The target is a YopX protein domain-containing protein.

Target sequence: MKIIFGYYDDEDFGLTAYPDILYSDKKKFDSSKEYKKEEEKIEGYRKFLITGIMEDFQYVEVLEDFLPEIKKVDTGKLKETEWDGQAFQHKINKKKVEFTHTIFGECEEYPKWSCKFDEYKKVLYGWDKFLKMPESLETKLEIEI

Starting minibinder sequence: NERLKEIFGGYRDQAEAARGILHVIFFVLGRRDPDDPEDAEIIEEFLDEIEEIVEDSDDLKEIHKAVKELAKEYR

The two are predicted to dock like this:
């Protein structure tokens, strides 16, 4: 799964950093069932991981306050930790990260969802690197998870 | 954020529509440090106005438009 970081010119807020998922071409799937299953997987990542990065870590300063906790989990100094973002509560251990919406909790729009810890770590480190690059519409960073 | 939960928690059955409103709100709030007294005052003023908007309307489309207009004042 490929993630791209870039900037867009928001009508209300101007130049804005955002993450997104690069879609795979439909032609690469042998059946519509396989494509639909991949699309459903990607939508979970967009709704929770991608939105969480965009809404909970808008500035490098916020992210830099958080990254030491990720390192402690990665090295085994912490078994688990929790982080309260604006949009999501992040429950983190070495295996997975669970997302719970801060306003609505678990509901039809926000079902129980999680990703692998290694996926979460790669996205956060990529986002940290991206936010330190020049703020420009031409600035892009692509990572593989 | 307990205050936003009090304001918007009743819209759980319309969470998809409320998401766009919350996105704007989070964008405004994410630019502030709640531990900075000046930013803390700005946060409280903004949330007071959000609460008034939500109290004055039951229509999330109207609320969304009003919140977007308000957000321009708080960039």
């Amino acid at each position: 799964m490929k993630i791209i970081f870039g900037y867009y010119d928001d009508e209300d807020f101007g130049l804005t950093a955002y993450p997104d998922i690069l879609y795979s071409d439909k032609k690469k799937f042998d059946s519509s069932k396989e494509y639909k299953k991949e699309e459903e997987k990607i939508e979970g990542y967009r709704k929770f991981l991608i939105t969480g990065i965009m809404e909970d870590f808008q500035y490098v300063e916020v992210l830099e306050d958080f990254l030491p906790e990720i390192k402690k989990v990665d090295t085994g100094k912490l078994k688990e930790t929790e982080w309260d973002g604006q949009a999501f509560q992040h429950k983190i251990n070495k295996k997975k990260v669970e997302f719970t919406h801060t306003i609505f909790g678990e509901c039809e729009e926000y079902p129980k969802w999680s990703c692998k810890f290694d996926e979460y770590k790669k996205v956060l480190y990529g986002w940290d690197k991206f936010l330190k690059m020049p703020e420009s519409l031409e600035t892009k960073l692509e990572i593989e998870i | 954020n307990e205050r936003l939960k009090e304001i918007f928690g009743g819209y759980r059955d319309q969470a998809e529509a409320a998401r766009g409103i919350l996105h704007v709100i989070f964008f405004v709030l994410g630019r502030r440090d709640p531990d900075d007294p000046e930013d803390a005052e700005i946060i409280e003023e903004f949330l007071d106005e959000i609460e008034e908007i939500v109290e004055d309307s039951d229509d999330l489309k109207e609320i969304h438009k009003a919140v977007k207009e308000l957000a321009k004042e708080y960039r």

Every structure described here, and every gain, loss or neutral effect on binding, is computed rather than measured.

The first variant combines N1Y, L4V, A15Y and K68R, and it is predicted to bind far more loosely than the starting design. Originally, binder A15 sits against target F104, E109 and Y110, K68 forms a salt bridge with target D12, and N1 and L4 graze target I103. The variant cannot be placed reliably on the target. Tyrosine may be too bulky at position 15, but no substitution is tested alone. The starting design remains the parent sequence, on which the next variant is built.

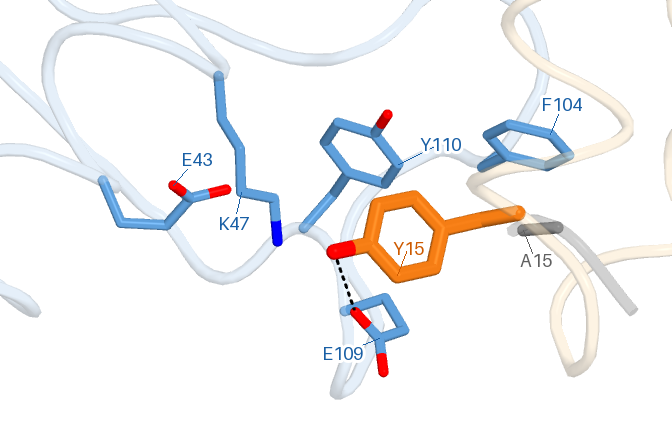
A15Y is shown with target E43, K47, F104, E109 and Y110, with the old side chain gray, the new one orange and target residues blue. Throughout, dashed lines are the polar contacts of just the one model drawn; the discussion ignores those that don't recur across predictions.

According to the model, F8V with L29A likely diminishes binding greatly. Binder F8, in helix 1, only brushes target I103 and F104, as L29 in helix 2 does target Q86. The variant has no dependable bound arrangement. Since so little direct contact is at stake, shrinking two hydrophobic side chains may instead undermine the binder's own packing.

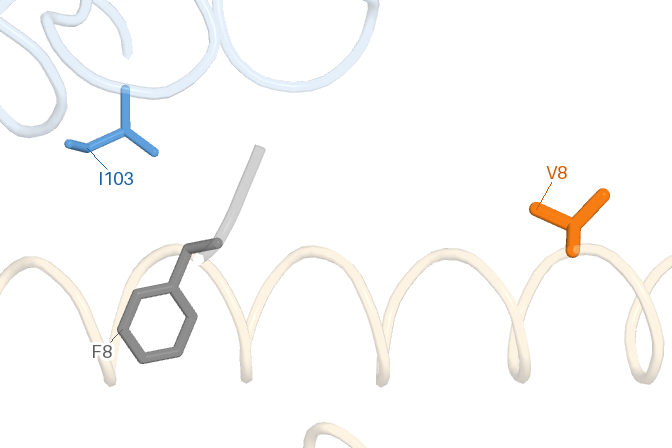
F8V appears beside target I103, with the variant overlaid on the parent's pose.

The predicted outcome for H23Y, compared with the parent sequence, is a loss. Binder H23, in helix 2, rests against target M54 and E55 and hydrogen-bonds to E55. Tyrosine keeps the packing but bonds to target Y8 instead, and binder R19 loses its salt bridge with target E109. The larger ring may be poorly placed to pair with E55.

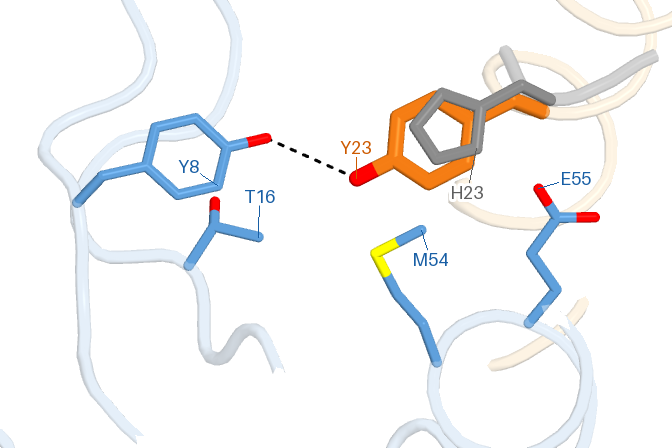
H23Y is drawn among target Y8, T16, M54 and E55.

For the variant with A15K and V24Y, binding is expected to deteriorate. Lysine keeps alanine's neighbors and adds target C107, while tyrosine leans on target F13, which valine hardly reaches. However, binder R12 no longer lies against target F104 and C107, nor E16 against target E109. The larger side chains may create contacts at the expense of existing ones.

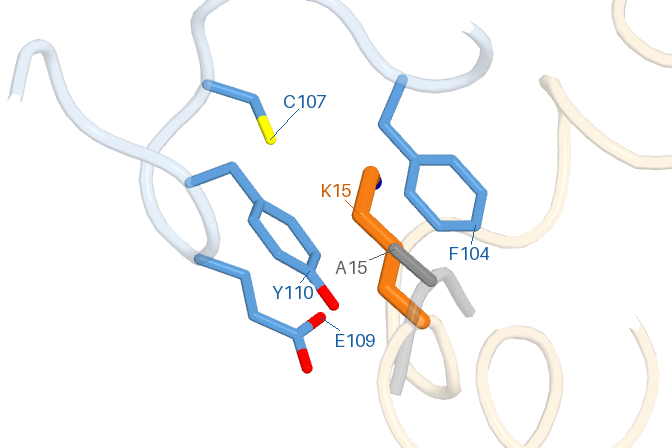
A15K is shown with target F104, C107, E109 and Y110.

Judged against the parent sequence, the variant with F8W, H23K, F26D and R75K has a far looser predicted hold on the target. In the parent, binder H23 bonds to target E55, F26 covers target Q86 and A87, and R75 bonds to the backbone of target D12. The variant yields no trustworthy complex. Burying a charged aspartate in place of the F26 ring is plausibly costly, though the other substitutions may contribute.

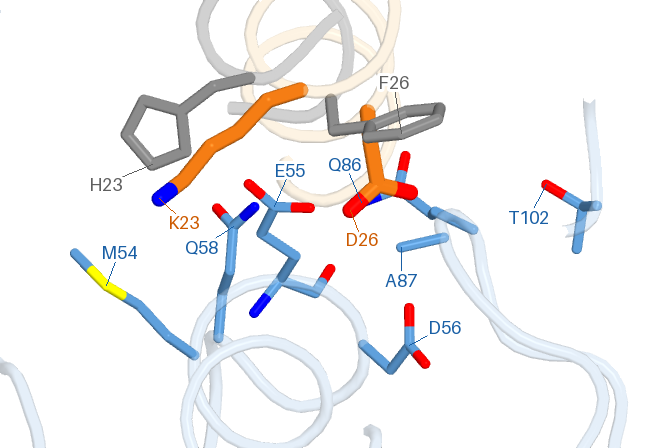
H23K and F26D are overlaid on the parent's pose, near target M54, E55, Q58, Q86 and A87.

Next under evaluation is K68R with R75H, and the result is predicted to bind more tightly than the parent sequence. In helix 4, binder K68 pairs only with target D12, whereas arginine bridges target D10 and D12 and lies against D12 and F13. Its broad guanidinium group seems suited to spanning two carboxylates. Histidine at position 75 moves a hydrogen bond from the backbone of target D12 to that of F13, and also rests on F13. Binder K72 gains a salt bridge with target D12, while R19 loses its own with target E109. Both substitutions enter the parent sequence.

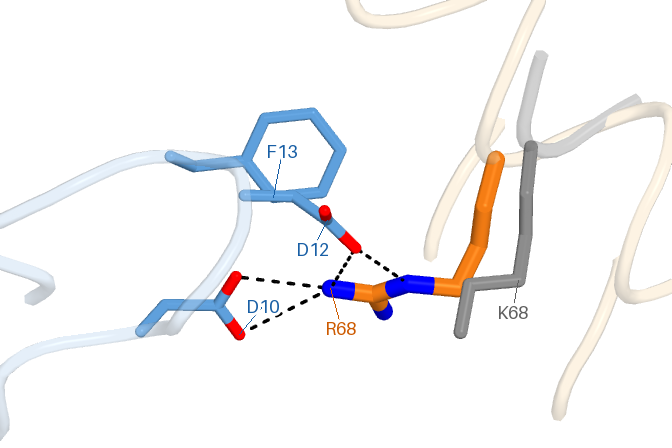
K68R appears with target D10, D12 and F13.

From what the model says, H23R likely weakens binding. Arginine still lies along target M54 and E55, but histidine's hydrogen bond to E55 is gone. A positive charge near a glutamate does not guarantee a good pairing, and the compact imidazole probably offers better geometry.

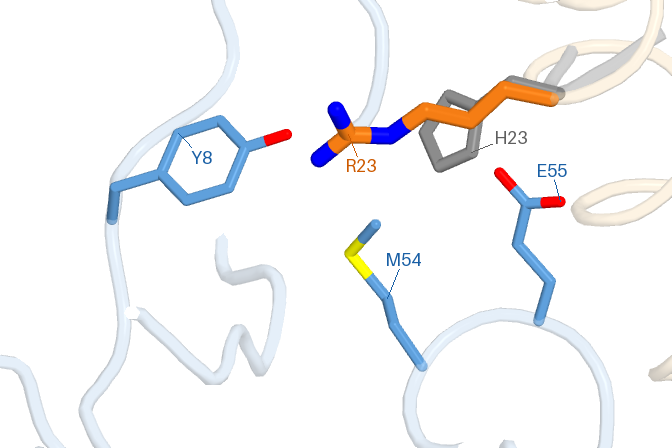
H23R is drawn beside target Y8, M54 and E55.

The computed outcome for R12K with R68V, relative to the parent sequence, is roughly a wash. Binder R12 bonds to the backbones of target F104 and E106, and lysine keeps only the F104 interactions. Valine at position 68 touches target D12 but gives up both salt bridges and the contact with target F13. The contacts do not explain why this costs so little, but the bridges appear dispensable here. Neither substitution is kept.

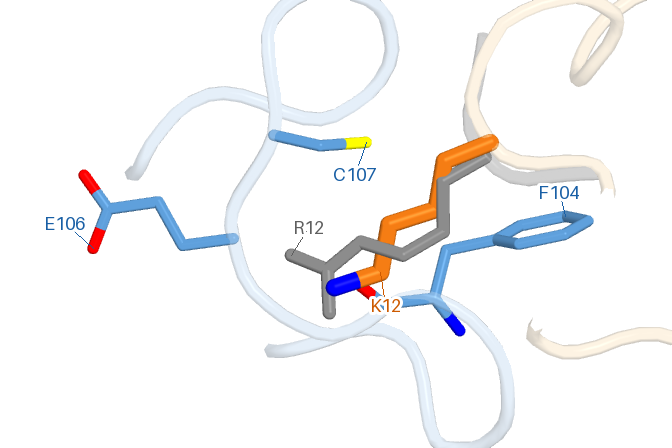
R12K is shown with target F104, E106 and C107.

With K5Q and F26M, modelled binding deteriorates. Binder K5 has only marginal contact, while glutamine bonds to the backbone of target T102 and rests on I103. Methionine preserves the contacts of F26 with target E55, Q86 and A87, along with its backbone hydrogen bonds to Q58 and Q86. No lost contact explains the result, although a flexible chain may fill this site less well than a flat ring.

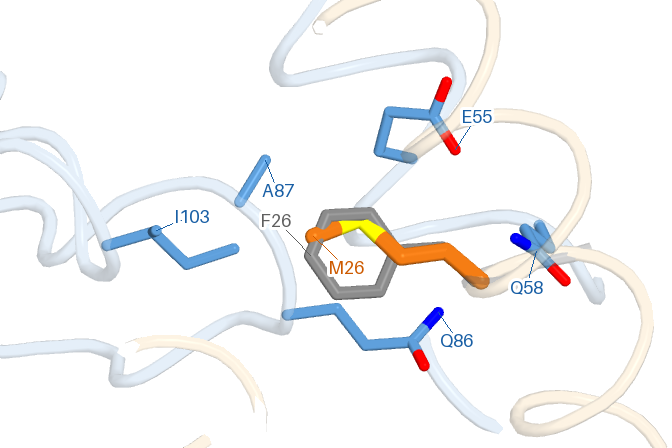
F26M appears among target E55, Q58, Q86, A87 and I103.

Set against the parent sequence, the variant with F8Y, G9S, R19Y and K72R has a much looser predicted grip. Binder position 8 now lies more fully against target I103 and F104. Position 19, previously peripheral, meets target T51 and bonds to E55. The serine makes no lasting target contact, R72 keeps the bridge to target D12, and binder R68 leaves target F13. These changes hardly account for so large a loss. Perhaps the loop needs glycine's flexibility, or the new hydroxyl at position 8 is awkward to bury.

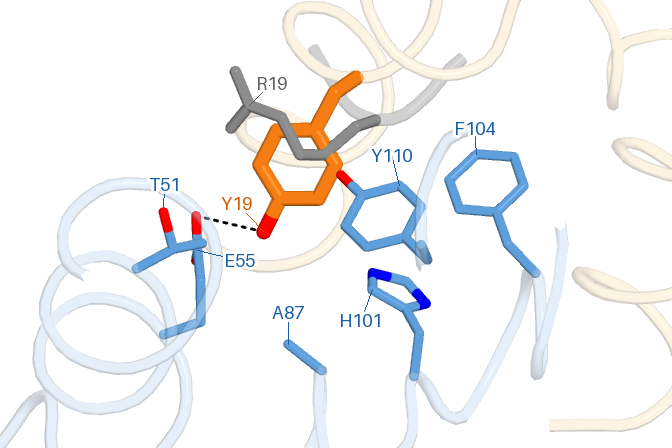
R19Y is drawn with target T51, E55, A87, H101, F104 and Y110.

The substitution now evaluated is F27M, and it gives a tighter predicted binder than the parent sequence. Both side chains reach from helix 2 to target F13, and flexible methionine may fit that ring more comfortably. Binder E16 also ceases to sit close to the like charge of target E109, so the benefit could be partly indirect. F27M is carried forward.

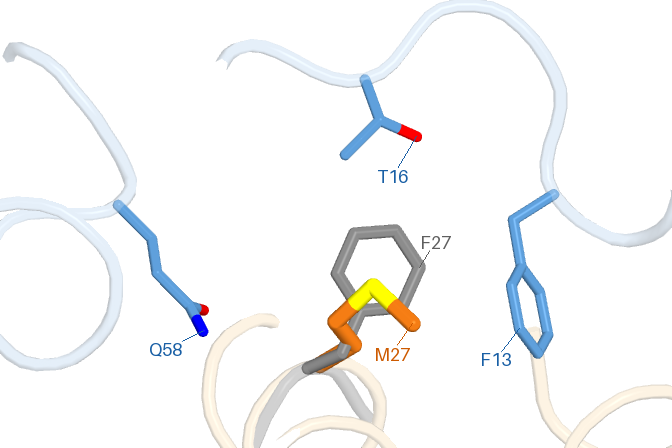
F27M is shown beside target F13, T16 and Q58.

By the model's account, Q14R with D56A likely has little effect on binding. Binder loop position 14 only skims target E109 as either glutamine or arginine, and position 56, in helix 3, has no stable target contact before or after. Both charge changes seem too peripheral to matter, and the parent sequence stands.

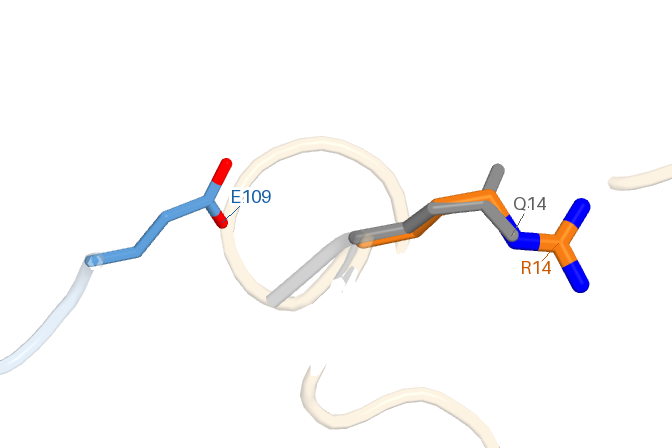
Q14R appears near target E109.

For R19K with F26M, the predicted result against the parent sequence is a loss. Lysine turns a faint contact with target T51 into packing and a hydrogen bond, and methionine again retains the partners of F26. Binder E16 also returns to the vicinity of target E109. Two weaker variants now share F26M, which suggests that the ring matters, though neither isolates it.

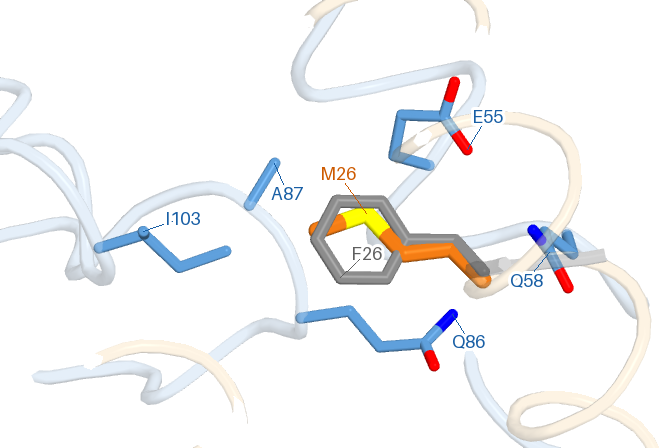
F26M is drawn with target E55, Q58, Q86, A87 and I103.

For the D13G variant, binding is expected to persist about unchanged. This binder loop position scarcely meets target E109 with or without a side chain. The backbone of neighboring Q14 gains a hydrogen bond to E109, to no evident advantage, and the substitution is not retained.

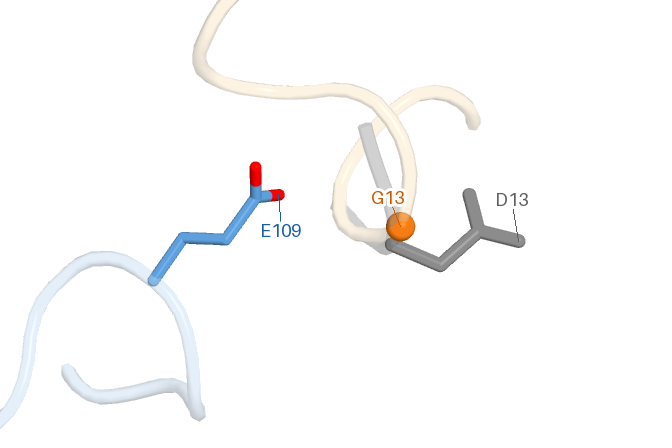
D13G is shown near target E109.

Tried again and judged against the current parent sequence, H23R has a looser computed hold. Arginine keeps the packing against target M54 and E55 and this time bonds to target Y8, while binder R19 gains a salt bridge with E55. Histidine's bond to E55 disappears, as does the backbone bond from binder G30 to target Q86. Every single substitution at position 23 loses that E55 bond, which suggests that it is hard to replace.

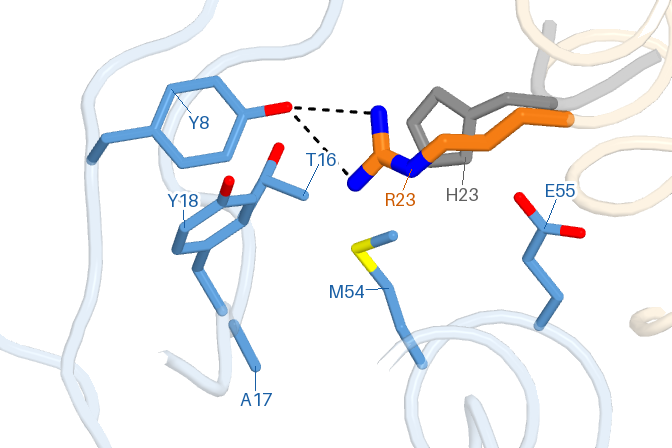
H23R appears among target Y8, T16, A17, Y18, M54 and E55.

Here Q14R, E16W, V24I and H75L are evaluated together, and the variant is predicted to bind more tightly than the parent sequence. Tryptophan keeps the backbone hydrogen bond from binder position 16 to target E109 and adds packing against target R46 and K47, whose long, positively charged side chains suit an aromatic ring. Binder I24 and L75 contact target F13 as their predecessors do, and R14 still only skims target E109. Binder F8 also settles against target F104, and F26 against target I103. E16W makes the most visible change, but its contribution cannot be separated from the rest. All four substitutions are kept.

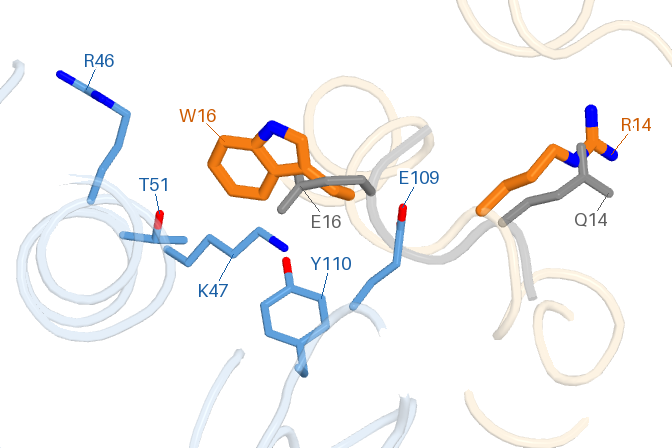
E16W and Q14R are drawn with target R46, K47, T51, E109 and Y110.

This last variant is the best overall. It carries Q14R, E16W, V24I, F27M, K68R and R75L, has a confidently modelled interface, and is predicted to bind far better than the starting design.

Final sequence: NERLKEIFGGYRDRAWAARGILHIIFMVLGRRDPDDPEDAEIIEEFLDEIEEIVEDSDDLKEIHKAVRELAKEYL

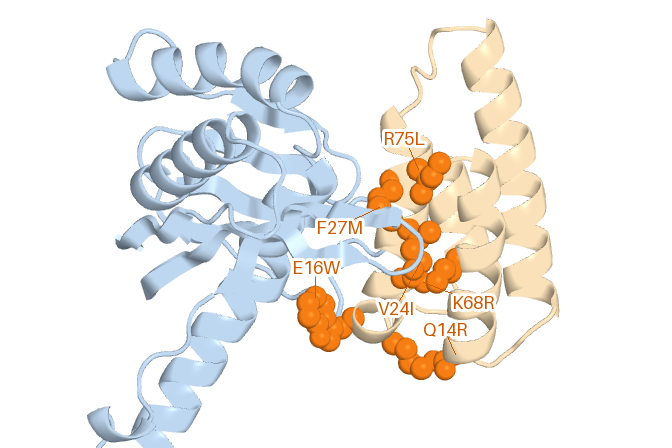
The final complex shows the target in pale blue and the binder in pale orange, with side chains that differ from the start as orange spheres.

The predictions favor a binder whose helix 2 carries most of the interface. They prefer histidine at position 23, bonded to target E55, and probably phenylalanine at 26, against target Q86, A87 and I103. Less directly, they support small alanine at 15 beside target F104 and Y110, and tryptophan at 16 against target R46 and K47. Around target F13, the favored design has hydrophobic residues at 24, 27, 71 and 75, with methionine at 27 the only one shown to help on its own. Binder F8 and L22 cover the target's I103–F104 patch, and either arginine or lysine at 12 can bond to the backbone there. Basic residues at 68 and 72 complement target D10 and D12, although the salt bridges from 68 appear optional.

The predictions argue against replacing binder H23 with tyrosine or arginine. On the evidence of combined substitutions, they also discourage bulk at 15, aspartate or methionine at 26, and changes to F8, G9 or L29, which may support the binder's shape despite having little contact with the target.